Designing a nanobody against a transthyretin-like protein

The target is a transthyretin-like family protein from Strongyloididae, a family of nematodes, and the sequence here may be just one domain of it.

Target sequence: MFFHLSKIIFLSISFTLTYCCSATSSKNVYSTGVKGIVTCNGTPAKNVKVQIYDKNAIGKDTEISYGFSDEKGRFGIRGNEKVVIGNFNPYYAITHNCNNDNQICKRKFTNEINKKYIEKNTRSYDVYDAGVIELAPKRSNELRDCSV

The binder is a 125-residue nanobody that begins as: QVQLVESGGGLVQTGGSLRLSCAASGRTFILSEIGWFRQAPGKEREFVSSINLIVDSMFYANSVKGRFTISRDNAKNTVYLQMNSLKAEDTAVYYCAALGKNHSGFEYPNWYAYWGQGTQVTVSS

This is the structural model for those sequences.
């Protein structure tokens, strides 16, 4: 009788451990997002590229998401990344041609995503609402993006 | 090719509950996210909820947050929308929709590549 009971206990423990490990496969996942409306001289700007990056201390920053504005200038993107070691430091980038004389290079700028809109291991979260972003003004951190 | 088939719609009283199902078939490995949109008569199609198929993160429109729950069955390629505390303003055709890999535009229907036929939900007083 004891041997049969011990076998049942061992099988039960093994099954439980296997099942528990499978159920935790989504650990160490960071999530963030940004939405808004882009305008050029007050008019909705279509096909404006928006990206979310995770800033790396060493090497190239990691692109975790991208998307484009629609005909009403609306965009909304989310990014997720599994980060076992290190920090998650997200920012968003906007690449566009508003008031751009250069046919080769586009205008690009970045903004940080507030820590309030960074979630870890959550199954539900809000995204950062950047509001209306007018693209015409030159920003102090503006770049030329010539990667065509 | 991907097909999405909704089910579970119907007539329900205010305060009641329904559970919608979206069964995905075909080349489902190309999908990154499945969500629900709804369209009431005379209105634009609006976002309801979505679930990321890679990390299981979930997103809800403010109008349904706390009342609706999105989930999926990992074995069946099926996404569920549990709708509780239903109100008259929840009356609409509900559509299942899916994003392919490396696409984002979660609140806006123009970026969803695959759509179901829709299922009617009617909430009566």
């Amino acid at each position: 009788m004891f041997f049969h009971l011990s076998k049942i206990i061992f099988l039960s423990i093994s099954f439980t451990l296997t099942y528990c490990c499978s159920a935790t496969s989504s650990k160490n996942v960071y999530s963030t997002g940004v939405k808004g409306i882009v305008t050029c001289n007050g008019t909705p700007a279509k096909n404006v590229k928006v990206q979310i990056y995770d800033k790396n201390a060493i090497g190239k920053d990691t692109e975790i998401s991208y998307g484009f504005s629609d005909e009403k200038g609306r965009f909304g993107i989310r990014g997720n990344e599994k980060v076992v070691i290190g920090n998650f430091n997200p920012y968003y980038a906007i690449t566009h041609n508003c008031n751009n004389d250069n046919q080769i290079c586009k205008r690009k700028f970045t903004n940080e995503i507030n820590k309030k809109y960074i979630e870890k291991n959550t199954r539900s979260y809000d995204v950062y609402d950047a509001g209306v972003i007018e693209l015409a003004p030159k920003r102090s951190n503006e770049l030329r993006d010539c990667s065509v | 090719q991907v097909q999405l088939v909704e089910s579970g719609g119907g007539l329900v009283q205010t305060g009641g509950s329904l559970r919608l199902s979206c069964a995905a078939s075909g080349r489902t490995f190309i999908l990154s996210e499945i969500g629900w949109f709804r369209q009431a008569p005379g209105k634009e199609r609006e976002f309801v909820s979505s679930i990321n198929l890679i990390v299981d993160s979930m997103f809800y429109a403010n109008s349904v947050k706390g009342r609706f729950t999105i989930s999926r069955d990992n074995a069946k390629n099926t996404v569920y929308l549990q709708m509780n505390s239903l109100k008259a303003e929840d009356t609409a055709v509900y559509y299942c929709a899916a994003l392919g890999k490396n696409h984002s535009g979660f609140e806006y229907p123009n970026w969803y590549a695959y759509w179901g036929q829709g299922t009617q939900v009617t909430v009566s007083s």

The site spans target strands, including I64 to D70 and R74 to R78, and loops, including R123 to V127. Both chains are numbered sequentially, with no antibody numbering scheme. Every structure and binding outcome here is a computer prediction, and none is measured. Our first working design is the starting nanobody, which the model cannot place reliably on the target.

Problem: Take S to Y at position 104, G to Q at 105 and N to E at 110, all in CDR3. Which is predicted to bind more strongly, this mutant or the working design?

Solution: The mutant, by far, so it becomes the working design. A defined pose appears. Y104 rests against target S65 and Y66 and pairs backbones with target R78. Q105 lies on target G67 and hydrogen bonds to the backbone of target F68, while E110 forms a salt bridge with target R74. Together they plausibly anchor CDR3 along the strands, though none can take sole credit.

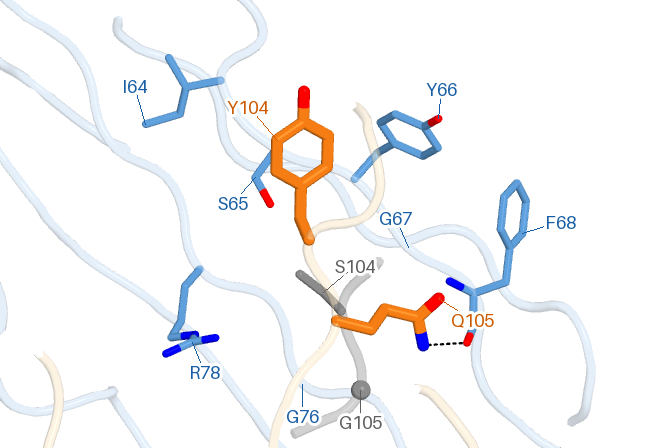
S to Y at 104 and G to Q at 105 near target S65 to F68 and R78, with old side chains gray, new ones orange and target residues blue. Dashes in these pictures mark polar contacts in a single prediction; the description keeps to bonds found in a majority of the models.

Problem: What happens to predicted binding with L to I at position 31 in CDR1, plus S to I at 57 and M to T at 58 in CDR2?

Solution: It gets much weaker, and we keep the working design. L31 has no lasting contact to lose, but S57 hydrogen bonds to target N80, which isoleucine's side chain cannot do, and M58 leans on target R123. The mutant has no reliable pose to show which change matters.

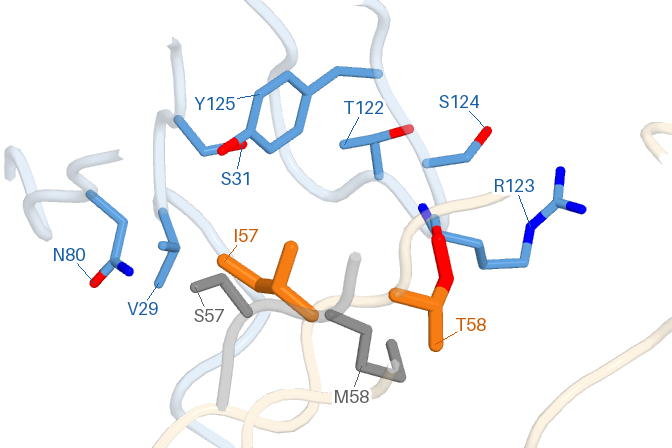
S to I at 57 and M to T at 58, with target V29, N80 and R123.

Problem: Are V to L at position 55, S to I at 57 and M to T at 58 expected to increase affinity?

Solution: No, a decrease is expected, so they are dropped. L55 covers target V29 and N80 as valine does. I57 trades the hydrogen bond to target N80 for packing on target V29, S31 and N80. T58 only grazes the target loop around R123, and binder F59 leaves target V127. The new packing apparently fails to repay these losses.

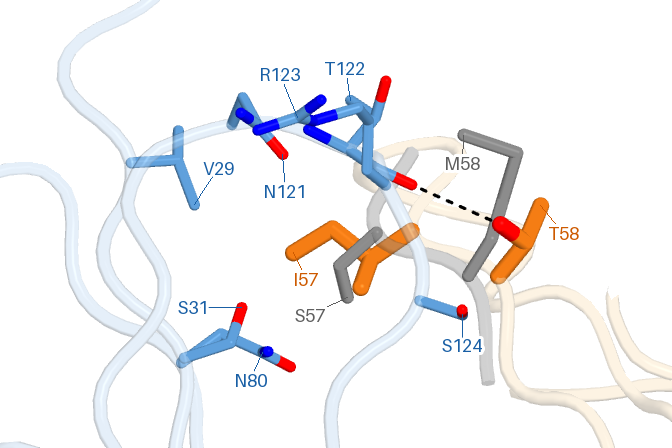
S to I at 57 and M to T at 58, beside target S31, N80 and R123.

Problem: In the model, do V to L at position 55, N to G at 102 and W to Y at 111 tighten or loosen the complex?

Solution: They loosen it greatly in the model, and the working design stays. In that design, N102 makes a backbone hydrogen bond to target Y66, and W111 spreads across target D70 and R74 to G76. A floppier glycine and a smaller ring could both unsettle CDR3, but the mutant gives no dependable pose to check.

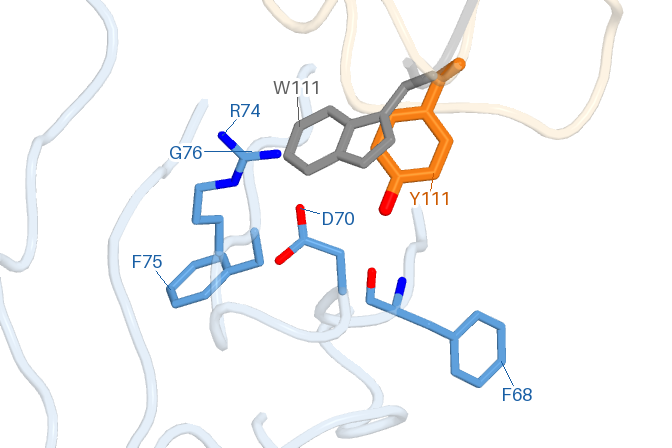
W to Y at 111, overlaid on the earlier pose, with target D70 and R74 to G76.

Problem: Rank V to D at position 55, S to I at 57 and M to T at 58 against the working design. Which is predicted to bind better?

Solution: The working design, by a wide margin, and the mutant's pose is uncertain. Only position 55 differs from the earlier mutant with L55, I57 and T58, which keeps its pose. That suggests a charged aspartate is poorly suited to lying against nonpolar target V29.

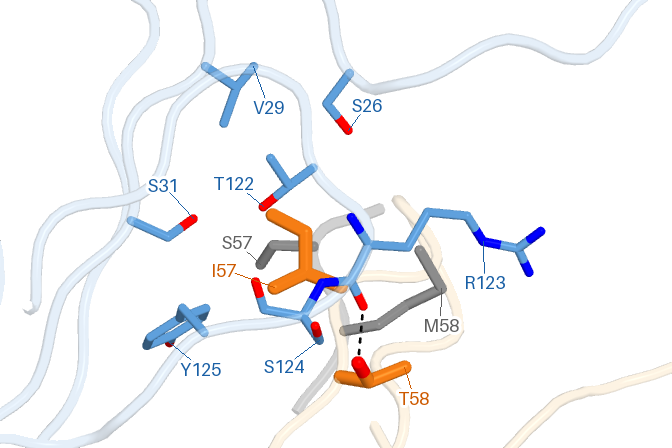
S to I at 57 and M to T at 58, with target V29, S31 and Y125.

Problem: What happens to modelled binding if we go with D to G at position 56, M to T at 58 and Q to G at 105?

Solution: It weakens sharply, so we move on without them. Positions 56 and 58 make little contact afterward, and G105 merely brushes target G76, having lost glutamine's bond to the target F68 backbone. The pose shifts, adding some contacts but breaking the salt bridge from binder K65 to target D126. Losing the glutamine is a plausible cause.

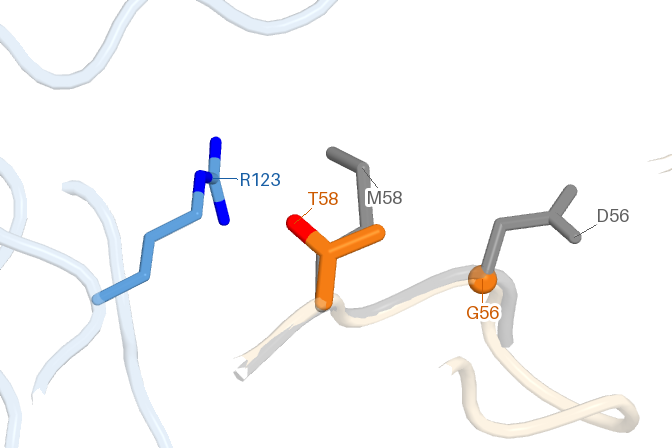
D to G at 56 and M to T at 58 near target R123, with the old binder overlaid on the new pose.

Problem: Should we expect higher affinity from S to I at position 57, Y to S at 104 and W to F at 111?

Solution: No, a large decrease is expected, and the working design stands. No trustworthy pose remains. Serine lacks the ring that covers target S65 and Y66, phenylalanine offers less surface to target R74 to G76, and isoleucine cannot keep serine's bond to target N80. Any of these could contribute.

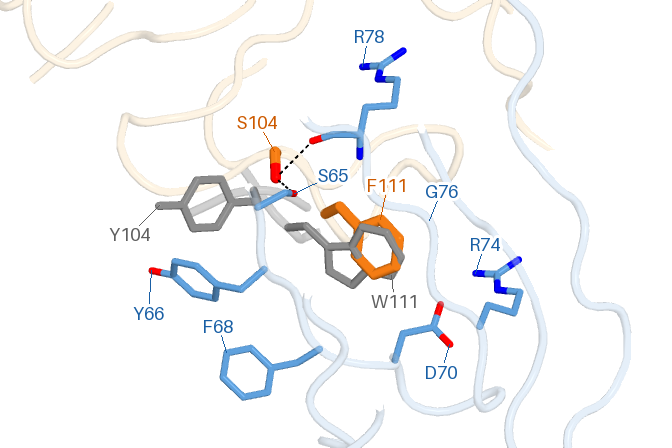
Y to S at 104 and W to F at 111, with target S65, Y66, D70 and R74.

Problem: Does the modelled complex tighten or loosen with E to D at position 33, M to T at 58 and E to L at 107?

Solution: It tightens greatly in the model, making this the working design. D33 keeps the salt bridge to target R78, and L107 still packs on target K35 but gives up its salt bridge. Where methionine only leans on target R123, T58 pairs backbones with target R123 and Y125. Y104 gains target I77, and Q105 gains target F75 and a bond to the target G76 backbone, although binder S50 and S57 lose their hydrogen bonds.

Threonine favors extended backbones, which may help the pairing. Yet it also appears in earlier losing mutants, so any benefit seems to depend on its partners.

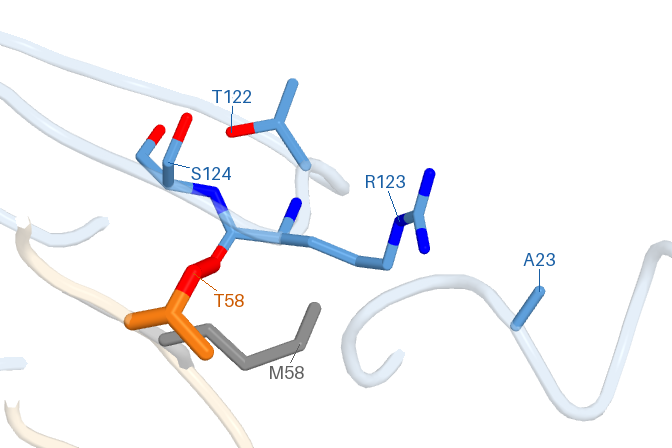
M to T at 58 beside target T122, R123 and S124.

Problem: Compare I to S at position 54, S to I at 57 and W to Y at 111 with the working design. Which is predicted to bind more strongly?

Solution: The working design, by far. Position 54 has no stable contact either way, and I57 adds target V29 and S31 to serine's contact with target Y125. Y111 bonds to the backbone of target F68 and D70 but loses tryptophan's packing on target R74 to G76. Y104 and Q105 lose packing too, and binder E110 sits near the like-charged target D70. A less snug CDR3 is the likely cost.

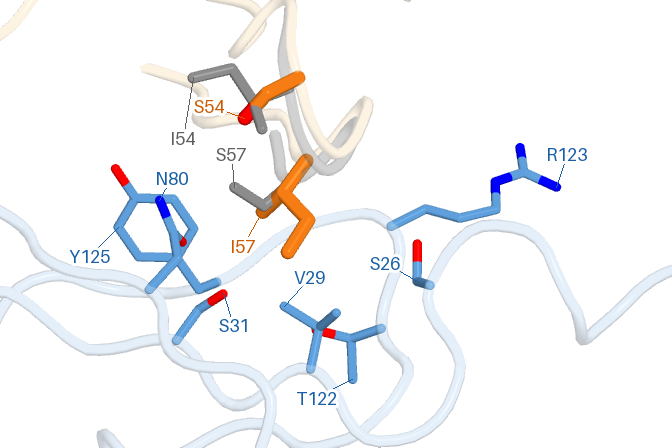
I to S at 54 and S to I at 57, with target V29, S31 and Y125.

Problem: What do V to L at position 55, H to Q at 103 and W to Y at 111 do to predicted binding?

Solution: It falls steeply, so none is kept. L55 retains valine's contacts, and Q103 loses only a glancing touch on target R78. Y111 again gives up packing on target R74 to G76, along with the hydrogen bond to target D70, and the same CDR3 changes follow. The repetition casts suspicion on position 111.

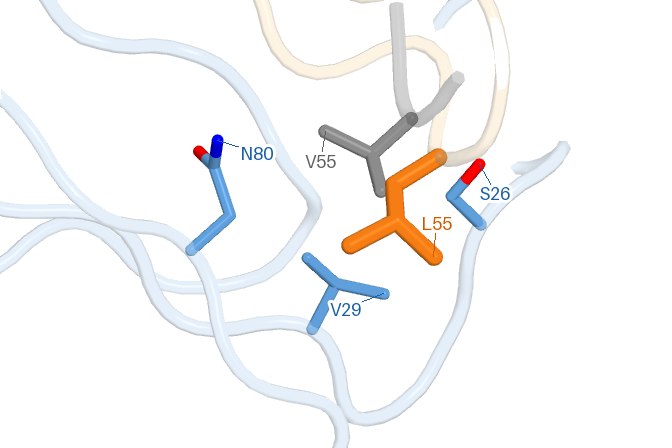
V to L at 55 with target S26, V29 and N80.

Problem: Is affinity expected to rise with D to G at position 56, S to I at 57 and W to Y at 111?

Solution: No, a large drop is expected, and the working design holds. Position 56 stays peripheral, and I57 adds packing on target S31 and T122. With Y111, binder Y104 again leaves target I77 and Q105 leaves target F75. A new salt bridge from binder E44 to target K72, also present in the previous two mutants, apparently cannot compensate.

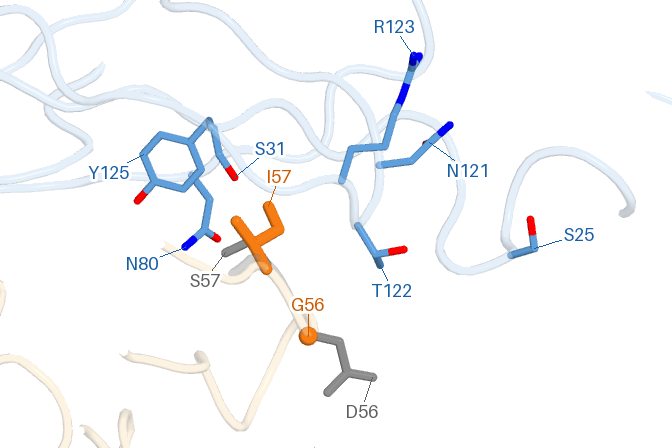
D to G at 56 and S to I at 57, with target S31, T122 and Y125.

Problem: In the model, do T to Q at position 58, Q to K at 105 and E to W at 110 tighten or loosen the complex?

Solution: The modelled complex loosens greatly and has no settled pose, so all are discarded. Tryptophan cannot form the salt bridge to target R74. Lysine brings a charge into glutamine's niche by target F75 and I77, and Q58 may disturb the pairing with target R123 and Y125. Their effects cannot be separated.

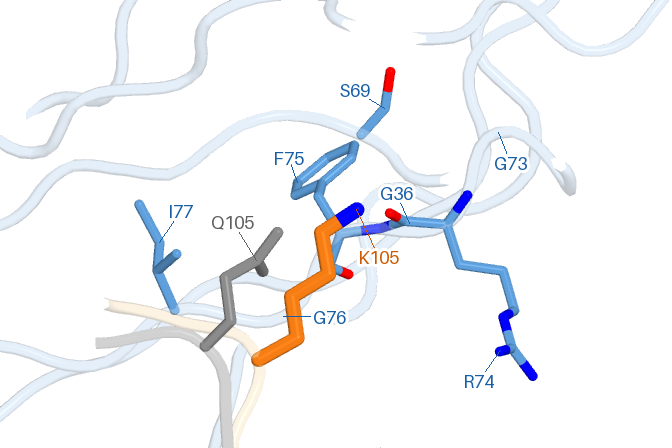
Q to K at 105, overlaid on the earlier pose, with target R74 to I77.

Problem: Rank D to S at position 56, Y to R at 104 and E to Y at 110 against the working design. Which binds better in the prediction?

Solution: The working design is predicted to be far stronger. S56 gains packing on target T122, but R104 keeps only target S65, losing target Y66, I77 and the backbone pairing with R78. Y110 makes no lasting contact, and binder W111 slips from target D70 and R74. Both the ring at 104 and the acid at 110 are probably missed.

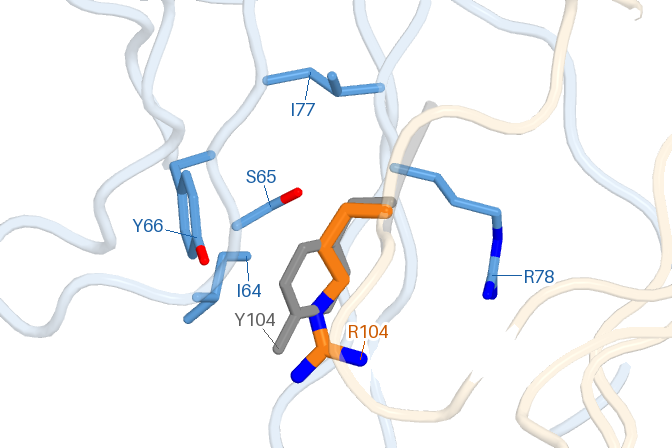
Y to R at 104 with target S65, Y66, I77 and R78.

Problem: What happens to computed binding with H to Q at position 103, Y to S at 104 and Q to G at 105?

Solution: It gets far weaker, leaving the working design in place. Position 103 stays marginal. The pose shifts, with S104 bonding to the backbones of target F68 and G76, much as Q105 does in the working design. G105 hardly reaches the target, and binder V55 leaves target V29 and N80. Without the larger side chains, CDR3 seems to slide along the strands.

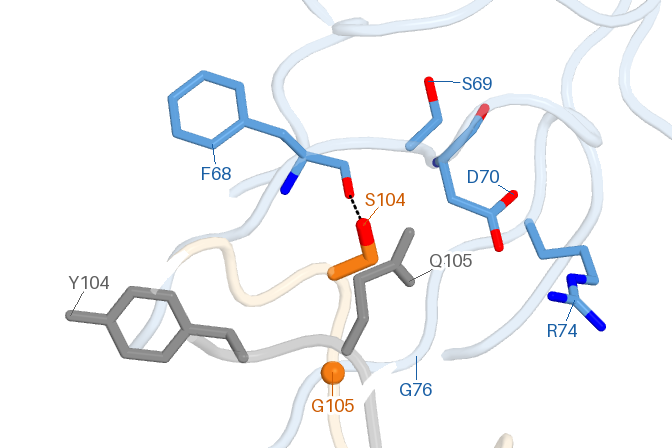
Y to S at 104 and Q to G at 105 near target F68 and G76, with the old binder overlaid on the new pose.

Problem: Are Y to M at position 104, Q to L at 105 and Y to V at 108 expected to increase affinity?

Solution: No, a large decrease is expected, and the model cannot place the mutant reliably. Leucine lacks glutamine's amide for bonding to the target backbone at F68 and G76. The other mutations remove the rings lying on target Y66 and R74. Nonpolar side chains alone appear insufficient here.

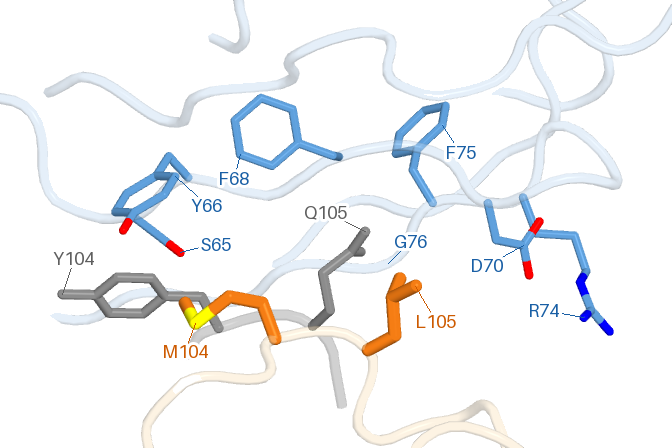
Y to M at 104 and Q to L at 105, with target Y66, F68, F75 and G76.

The best design overall carries D33, T58, Y104, Q105, L107 and E110. It has a confidently modelled interface and is predicted to bind far better than the start.

Final sequence: QVQLVESGGGLVQTGGSLRLSCAASGRTFILSDIGWFRQAPGKEREFVSSINLIVDSTFYANSVKGRFTISRDNAKNTVYLQMNSLKAEDTAVYYCAALGKNHYQFLYPEWYAYWGQGTQVTVSS

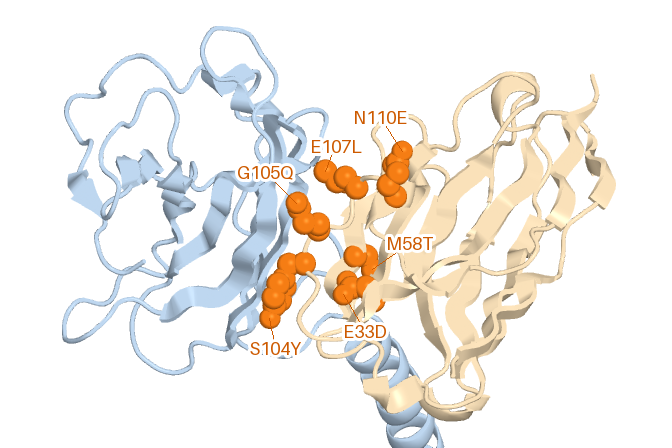
The whole final complex, with the target pale blue, the binder pale orange and side chains that differ from the start as orange spheres.

The predictions favor a CDR3 that lies along the target's strands. They favor tyrosine at 104 over target S65, Y66 and I77, and glutamine at 105 to hydrogen bond with the target backbone. Binder F106 pairs backbones with target G76, and tryptophan at 111 covers target R74 to G76. Acids at binder 33 and 110 meet target R78 and R74, while leucine serves at 107 beside target K35.

In and around CDR2, the favored arrangement has valine at 55 against target V29, a small serine at 57, and threonine at 58 pairing with the target R123 to Y125 backbone. Binder F59 packs along that loop, and binder K65 meets target D126.

The predictions disfavor an acid at 55, isoleucine at 57, smaller rings at 111, and replacing Y104, Q105 or E110. Because the mutations come in groups, most of these preferences are inferences from recurring patterns.